Student: The target is a bacterial zinc/iron-chelating domain-containing protein: MNLLHKEGFTYFFDPAACATCGGRCCRGESGYIWVNRGEIDRIAAYLLMNPIDFIASSVRQVDNRLSLRERRAGEEAVCLFFDLRACKCRIYPVRPAQCREFPFWEHFRNNMEALVRECPGVRLFEPSPAS

The starting minibinder is: PPPPPPPDAESYSPKTILDVVLDILADYIRAALANKDGSGGGMSEEEILEMIRKAIRIIKDNQQAQ

Co-folded model of the target and the binder:
């Protein structure tokens, strides 16, 4: 399998783990997926939508920032674009930078313990059992 | 995973729904003016007017939330 790595980080990421993860990063507790204008344009174009229609249906304002909306699935909040059946993001090729850079966020550079608990795809050089 | 901090990069500078909708309209109008002869496959005048009507509705809805 192709492990991902980014300079400055001490861990690798196995995206194949996402297939068995059930989309932990796209579901669970309510949160925010920040988007900018360029991302809105790209996602709308990918979905063959007018960008104003896309904003009306899929974007919410939180203070002076914009986030994708989420939906309820039972007791969980789920990203509007996460397909629970297929366990796949419907907009994966054009997903926002926040989702594209995960798990290689600066926040985790010196706090890997929290990341390892939340993301089964993270590898620390030693094999670990599937969780 | 925990959510990241709010974005502070220039590409994520503070924006409201109003700001983004107005930016989109301005870009579409600019493209329509540059594409008078249809050389780039821009929107028709009727399509632009419909976008303006949609934008006005969104802006009015946002203002009523105050």
């Amino acid at each position: 399998m192709n492990l991902l790595h980014k300079e400055g980080f001490t861990y690798f990421f196995d995206p194949a783990a996402c297939a068995t993860c059930g989309g932990r990063c796209c579901r669970g507790e309510s949160g925010y997926i920040w988007v900018n204008r360029g991302e809105i344009d790209r996602i709308a174009a990918y979905l063959l939508m007018n960008p104003i229609d896309f904003i009306a249906s899929s974007v919410r304002q939180v203070d002076n920032r914009l986030s994708l909306r989420e939906r309820r699935a039972g007791e969980e909040a789920v990203c509007l674009f996460f397909d629970l059946r297929a366990c796949k993001c419907r907009i994966y090729p054009v997903r926002p930078a926040q989702c594209r850079e995960f798990p290689f966020w600066e926040h985790f550079r010196n706090n890997m313990e929290a990341l390892v608990r939340e993301c089964p795809g993270v590898r620390l050089f030693e094999p670990s059992p599937a969780s | 995973p925990p959510p990241p901090p709010p974005p502070d990069a220039e590409s994520y500078s503070p924006k409201t729904i109003l700001d983004v909708v107005l930016d989109i309209l301005a870009d579409y109008i600019r493209a329509a003016l540059a594409n008078k002869d249809g050389s780039g496959g821009g929107m028709s005048e009727e399509e632009i007017l419909e976008m303006i009507r949609k934008a006005i509705r969104i802006i009015k809805d946002n203002q009523q939330a105050q």

Tutor: Every structure and outcome here comes from computational prediction, and none is confirmed by experiment.

Student: Binder Pro3 grazes target Trp105, Pro4 rests on target Gln98 and Trp105, and Asn62 brushes target Gln61. Does P3K/P4D/N62H improve, impair or maintain binding?

Tutor: It likely improves it, and this mutant becomes the parent sequence. Lys3 packs against target Tyr32, Asp4 only skims target His107, and His62 both packs and hydrogen-bonds with target Gln61. The new contacts may outweigh those of the prolines, though no single mutation can take the credit.

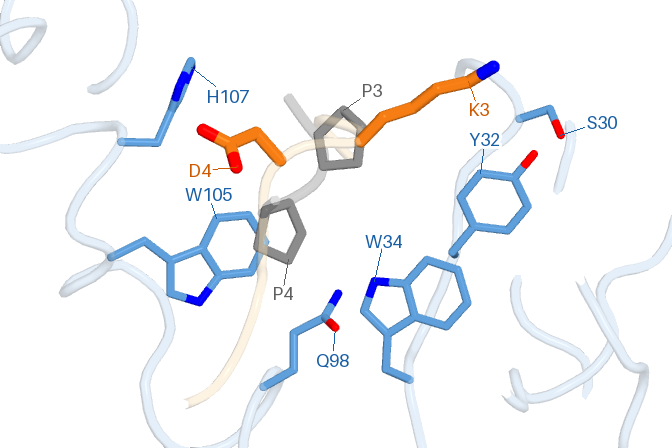
P3K and P4D near target Tyr32, Gln98, Trp105 and His107, with old side chains gray, new ones orange and target residues blue. The close-ups each come from a single predicted structure, whose polar contacts are dashed; the discussion ignores those that don't recur across predictions.

Student: Lys3 lies against target Tyr32, and Pro5 grazes target Trp34. Ile17, in the first helix, packs on target Leu66 and hydrogen-bonds through its backbone to target Gln61. With K3H/P5N/I17H, would the binder hold more firmly?

Tutor: No, the prediction is much less firmly. His3 keeps the same partner, Asn5 brushes target Gln98, and His17 actually adds contacts, with target Val59 and Arg60. Burying a polar ring beside a leucine may cost more than those contacts repay.

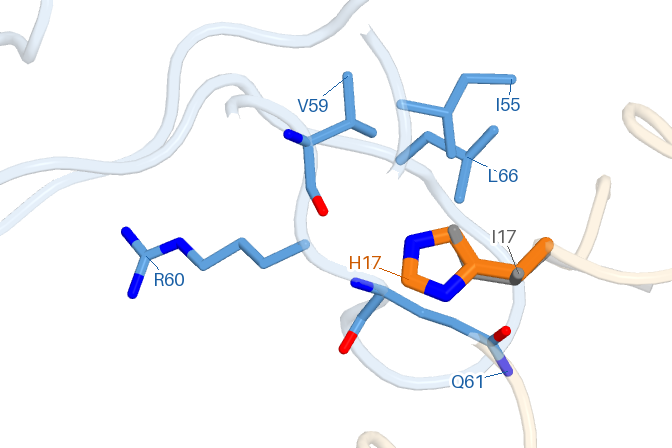
I17H among target Ile55, Val59, Arg60, Gln61 and Leu66.

Student: Loop residue Tyr12 covers target Trp34, Val35 and Asn36 and hydrogen-bonds to target Glu39 and Arg65. Asp27 forms a salt bridge with target Arg37. What is the expected outcome of Y12W/D27F?

Tutor: Binding is likely weaker than the parent's. Trp12 retains much of the packing but neither hydrogen bond, and Phe27 hardly reaches the arginine. Without the tyrosine hydroxyl and the carboxylate, charged target groups lose partners, which plausibly explains the drop.

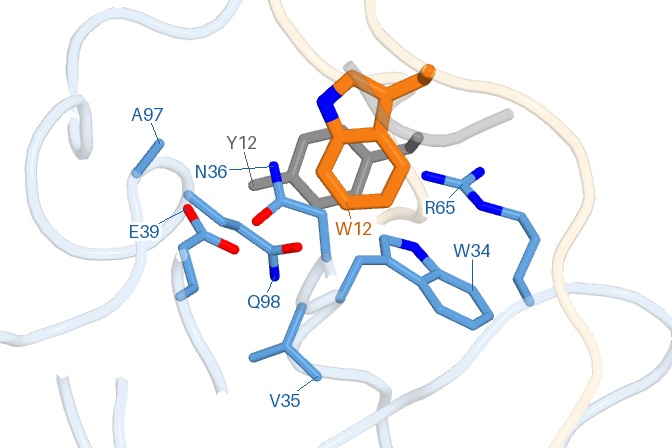
Y12W beside target Trp34, Val35, Asn36, Glu39 and Arg65.

Student: Lys15 makes a backbone hydrogen bond with target Asn64, and Ile17 contacts target Gln61 and Leu66. How do you estimate K15M/I17L affects binding?

Tutor: It likely improves it, giving a new parent sequence. Met15 keeps the backbone bond and adds packing on target Arg37 and Leu66, while Leu17 now packs on target Gln61 too. A neutral, greasy chain probably suits the neighborhood of an arginine and a leucine better than lysine does. Binder Lys3 also gains contacts farther away.

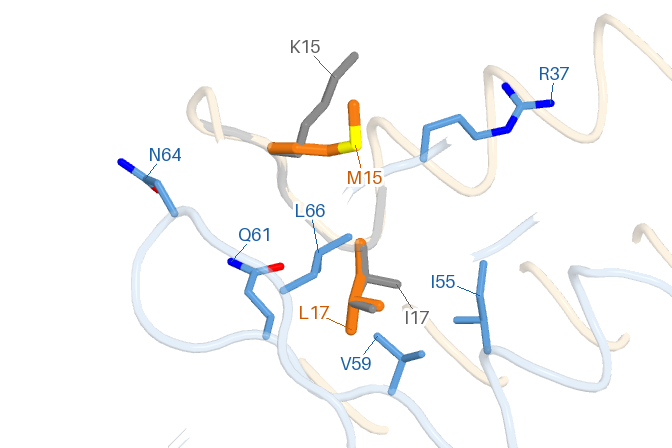
K15M and I17L with target Arg37, Gln61, Asn64 and Leu66.

Student: Met15 now leans on target Arg37 and Leu66, and Lys54, in the second helix, pairs with target Asp53. Would M15H/K54Y tighten the grip?

Tutor: No, the modelled grip is far weaker. His15 keeps only the backbone bond. Tyr54 packs on target Ile52 and hydrogen-bonds to target Asp53, but cannot form a salt bridge. Losing either the methionine packing or the charge pair could be responsible.

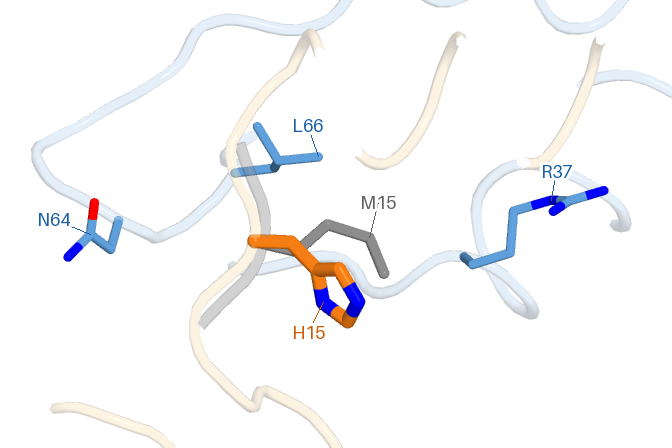
M15H near target Arg37, Asn64 and Leu66.

Student: Pro14 just brushes target Asn64 and Arg65, and Val20 sits against target Ile55 and Leu66. How should P14G/V20L compare with the parent?

Tutor: Binding is likely comparable, so the parent stays. Gly14 makes a backbone bond with target Asn64, and Leu20 extends to target Arg37 and Ile40. Small losses elsewhere, including a backbone bond from binder Tyr12, may offset these additions.

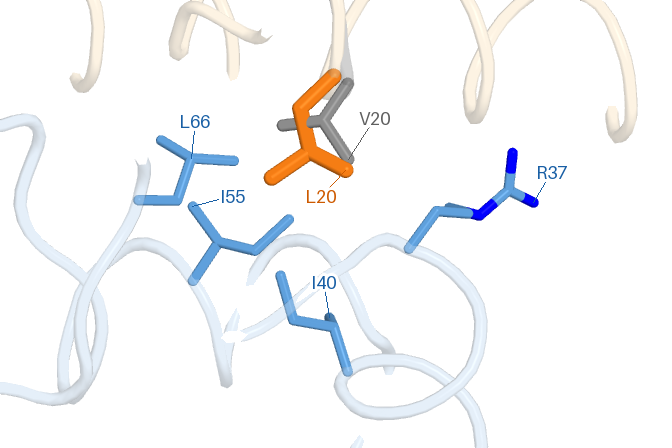
V20L among target Arg37, Ile40, Ile55 and Leu66.

Student: Tyr12 spans target Trp34 to Asn36 and bonds to target Glu39, while Leu17 packs on target Gln61 and Leu66. Does Y12M/L17G raise, lower or preserve affinity?

Tutor: It likely lowers it sharply. Met12 packs only on target Arg65, Gly17 makes just glancing contact, and binder Met15 loses its contacts as well. Removing the ring and the leucine side chain together seems to unseat this whole stretch.

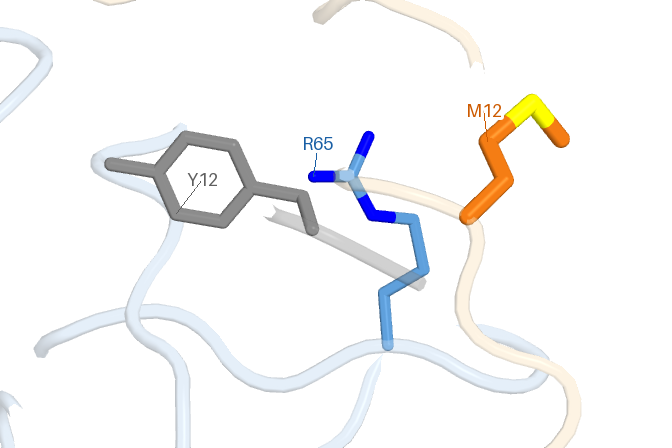
Y12M near target Arg65, with the old binder laid onto the new pose.

Student: Lys3 packs on target Cys26, forms a salt bridge with target Glu70, and hydrogen-bonds with target Glu29, Ala77 and Gln98. Asp4 and Pro14 touch the target only lightly. Would K3R/D4R/P14Q hold more firmly?

Tutor: No, about as firmly as before, by prediction. Arg3 gives up that network, but Arg4 packs on target Gln98 and Trp105, and Gln14 makes a backbone bond with target Asn64. The binder's N-terminal loop apparently has alternative ways to settle.

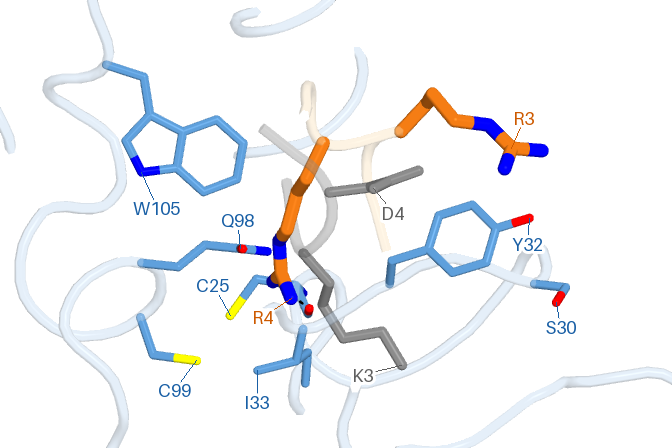
K3R and D4R near target Tyr32, Gln98 and Trp105, with the old binder laid onto the new pose.

Student: Lys3 and Lys54 form salt bridges with target Glu70 and Asp53, respectively. What do you expect from K3H/K54Q?

Tutor: Predicted binding is much like the parent's. His3 packs on target Tyr32, while Gln54 hydrogen-bonds to target Asp53 and packs on target Ile52 and Ala56. Neither salt bridge looks essential. That shifts suspicion for the earlier large drops toward His17 and His15, although Tyr54 may have contributed.

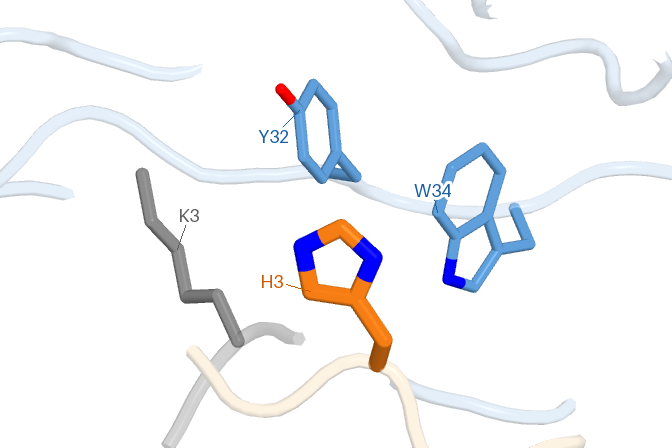
K3H beside target Tyr32 and Trp34, with the old binder laid onto the new pose.

Student: Ser11 has a backbone hydrogen bond to target Asn36, and Leu17 and His62 both pack on target Gln61. Is S11H/L17I/H62N likely to help, hurt or change nothing?

Tutor: It likely hurts binding. His11 has no lasting contact, and Ile17 and Asn62 still hydrogen-bond to target Gln61 but no longer pack on it. That packing may matter, with leucine's branching fitting better than isoleucine's.

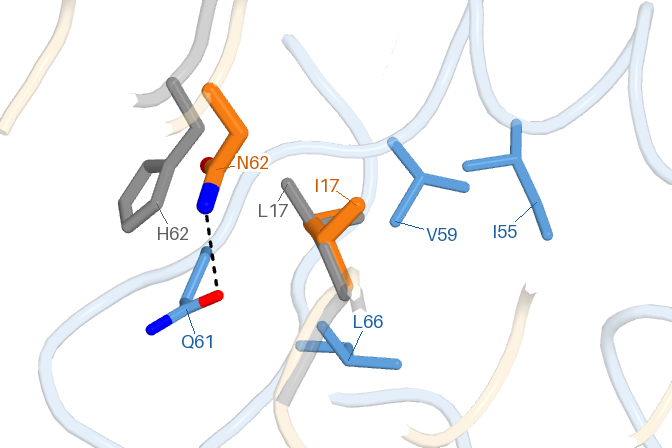
L17I and H62N around target Ile55, Val59, Gln61 and Leu66.

Student: Starting again from Ser11 on target Asn36 and His62 on target Gln61, would S11A/H62Y bind more tightly?

Tutor: No, about equally in the prediction. Ala11 loses the backbone bond, and Tyr62 both packs and hydrogen-bonds with target Gln61. This suggests that the bond at position 11 is dispensable and that either ring serves at 62.

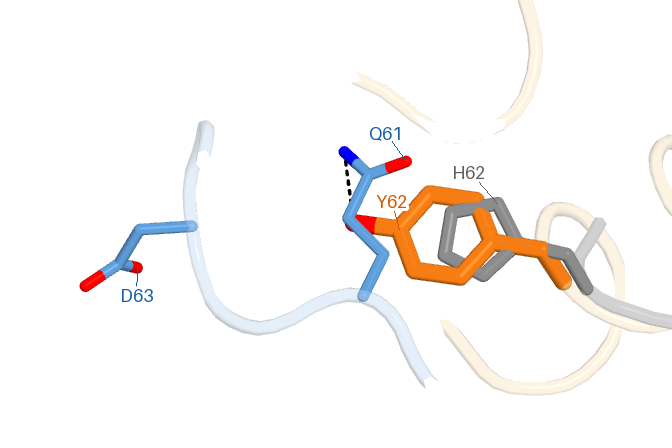
H62Y near target Gln61 and Asp63.

Student: Lys3 reaches target Cys26 and Glu70, and Leu17 lies on target Gln61 and Leu66. What is the expected result of K3R/L17F?

Tutor: Binding is likely impaired. Arg3 bonds to the backbone of target Glu29 and packs on target Gly31. Phe17 gains target Ile55 but leaves target Leu66. Since Arg3 was tolerated in another mutant, the bulky ring is the likelier cause; being hydrophobic seems insufficient here.

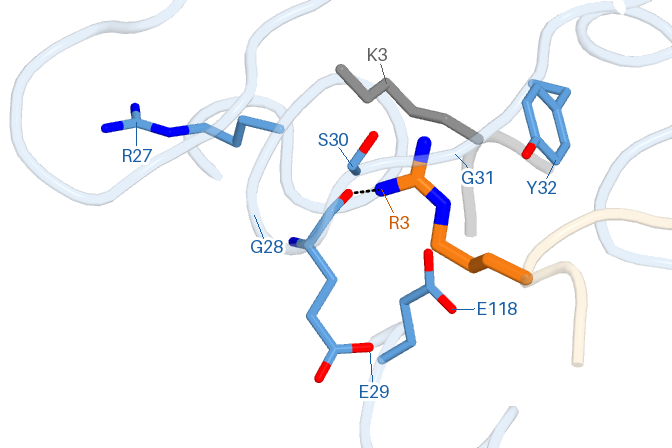
K3R near target Glu29, Gly31 and Tyr32, with the old binder laid onto the new pose.

Student: Asp23, in the first helix, scarcely meets target Arg37, and Met51, in the second, packs on target Ile52. Does D23S/M51N improve, impair or maintain binding?

Tutor: It likely improves it, and this becomes the parent sequence. Ser23 hydrogen-bonds to target Arg37, and Asn51 hydrogen-bonds to target Asn50 while still packing on target Ile52. Short polar side chains seem well placed for these partners, though their separate contributions are unknown.

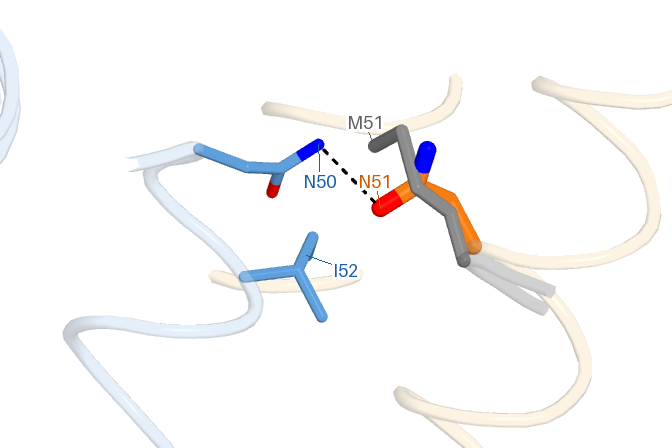
M51N beside target Asn50 and Ile52.

Student: Val20 touches target Arg37, Ile55 and Leu66, and Val21 touches target Ile52 and Ile55. Would V20L/V21L give a firmer hold?

Tutor: No, the computed hold is about the same. Leu20 adds target Ile40, Leu21 keeps the same partners, and binder Met15 slips off target Arg37. The valines probably cover this hydrophobic patch well enough already.

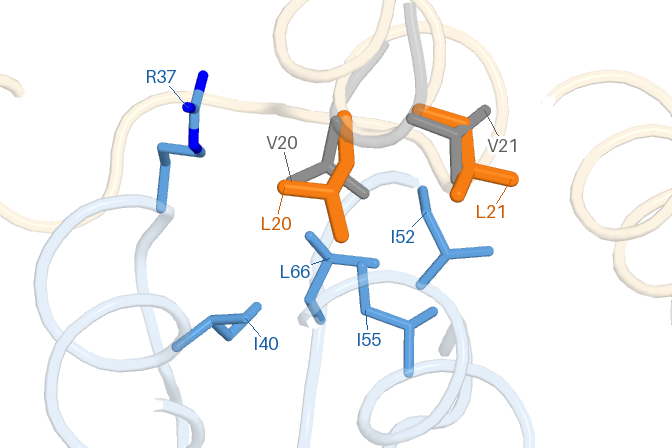
V20L and V21L against target Arg37, Ile40, Ile52, Ile55 and Leu66.

Student: Val20 sits on that patch, while Tyr28 only skims target Asn50, Pro51 and Ile52. How is V20L/Y28M expected to fare?

Tutor: Binding is likely comparable to the parent's. Leu20 again reaches target Ile40, and Met28 is as loosely engaged as the tyrosine, so position 28 appears peripheral.

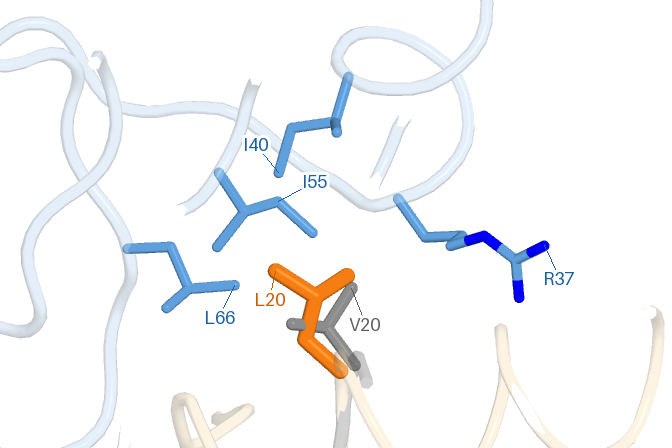
V20L with target Arg37, Ile40, Ile55 and Leu66.

Student: Asp8 has no persistent target contact, and Ser11 bonds through its backbone to target Asn36. What is your estimate for D8N/S11G?

Tutor: It likely maintains binding. Asn8 stays clear of the target, and Gly11 keeps the bond, which needs no side chain.

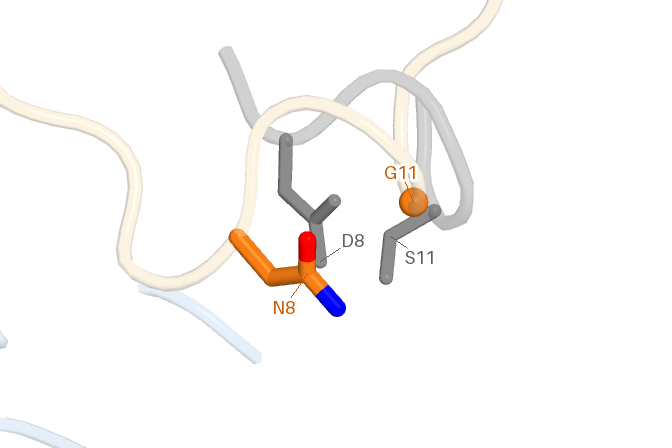
D8N and S11G, with no target residue close enough to be drawn.

Student: With Ser11 bonded to target Asn36 and Val20 on target Arg37, Ile55 and Leu66, would S11G/V20L hold more firmly?

Tutor: No, it is predicted to hold about as firmly. Gly11 preserves the bond and Leu20 adds target Ile40, an extra contact that again brings no evident benefit.

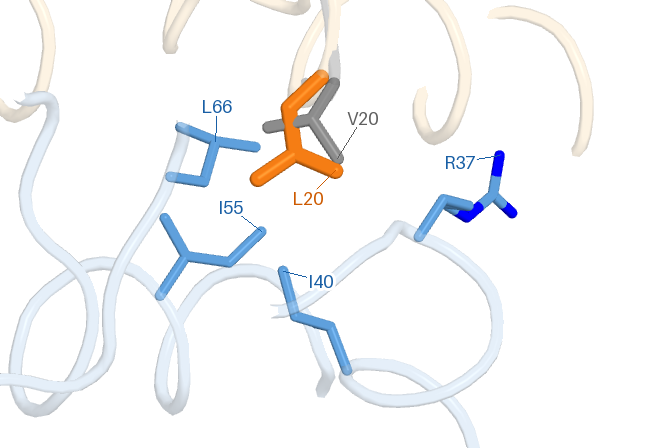
V20L surrounded by target Arg37, Ile40, Ile55 and Leu66.

Student: Which design is best overall?

Tutor: The one carrying P3K/P4D/N62H, K15M/I17L and D23S/M51N. It is predicted to bind far better than the start, with a confidently modelled interface: PPKDPPPDAESYSPMTLLDVVLSILADYIRAALANKDGSGGGMSEEEILENIRKAIRIIKDHQQAQ

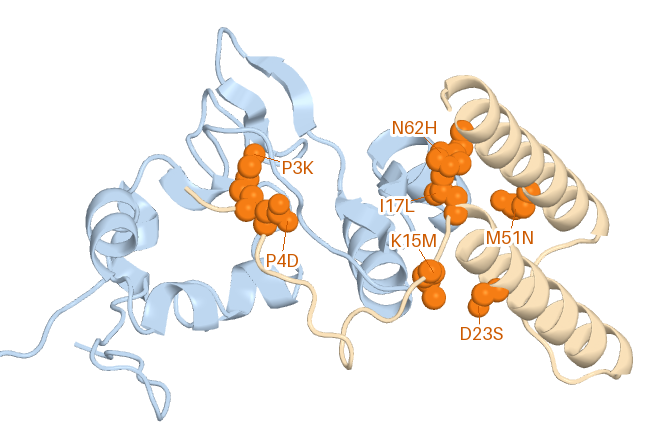
The final complex, with the target pale blue, the binder pale orange and side chains that differ from the start as orange spheres.

Student: What does this target want from a binder?

Tutor: The predictions favor a core of binder Tyr12, Met15 and Leu17: a ring with a hydroxyl for target Trp34 and Glu39, a flexible nonpolar chain for target Arg37 and Leu66, and a leucine against target Gln61 and Leu66. Valine or leucine at binder positions 20 and 21 covers the patch around target Ile55.

Around that core, they favor polar partners, with binder Ser23 and Asp27 for target Arg37, Asn51 for target Asn50, and lysine or glutamine at 54 for target Asp53, plus histidine or tyrosine at 62 for target Gln61. Binder positions 3, 8, 14 and 28 look permissive, and small residues are tolerated at 11.

The predictions disfavor replacing binder Tyr12, putting histidine at 15, or putting a ring or glycine at 17, though each was seen only alongside other mutations. Extra contacts alone do not reliably improve predicted binding.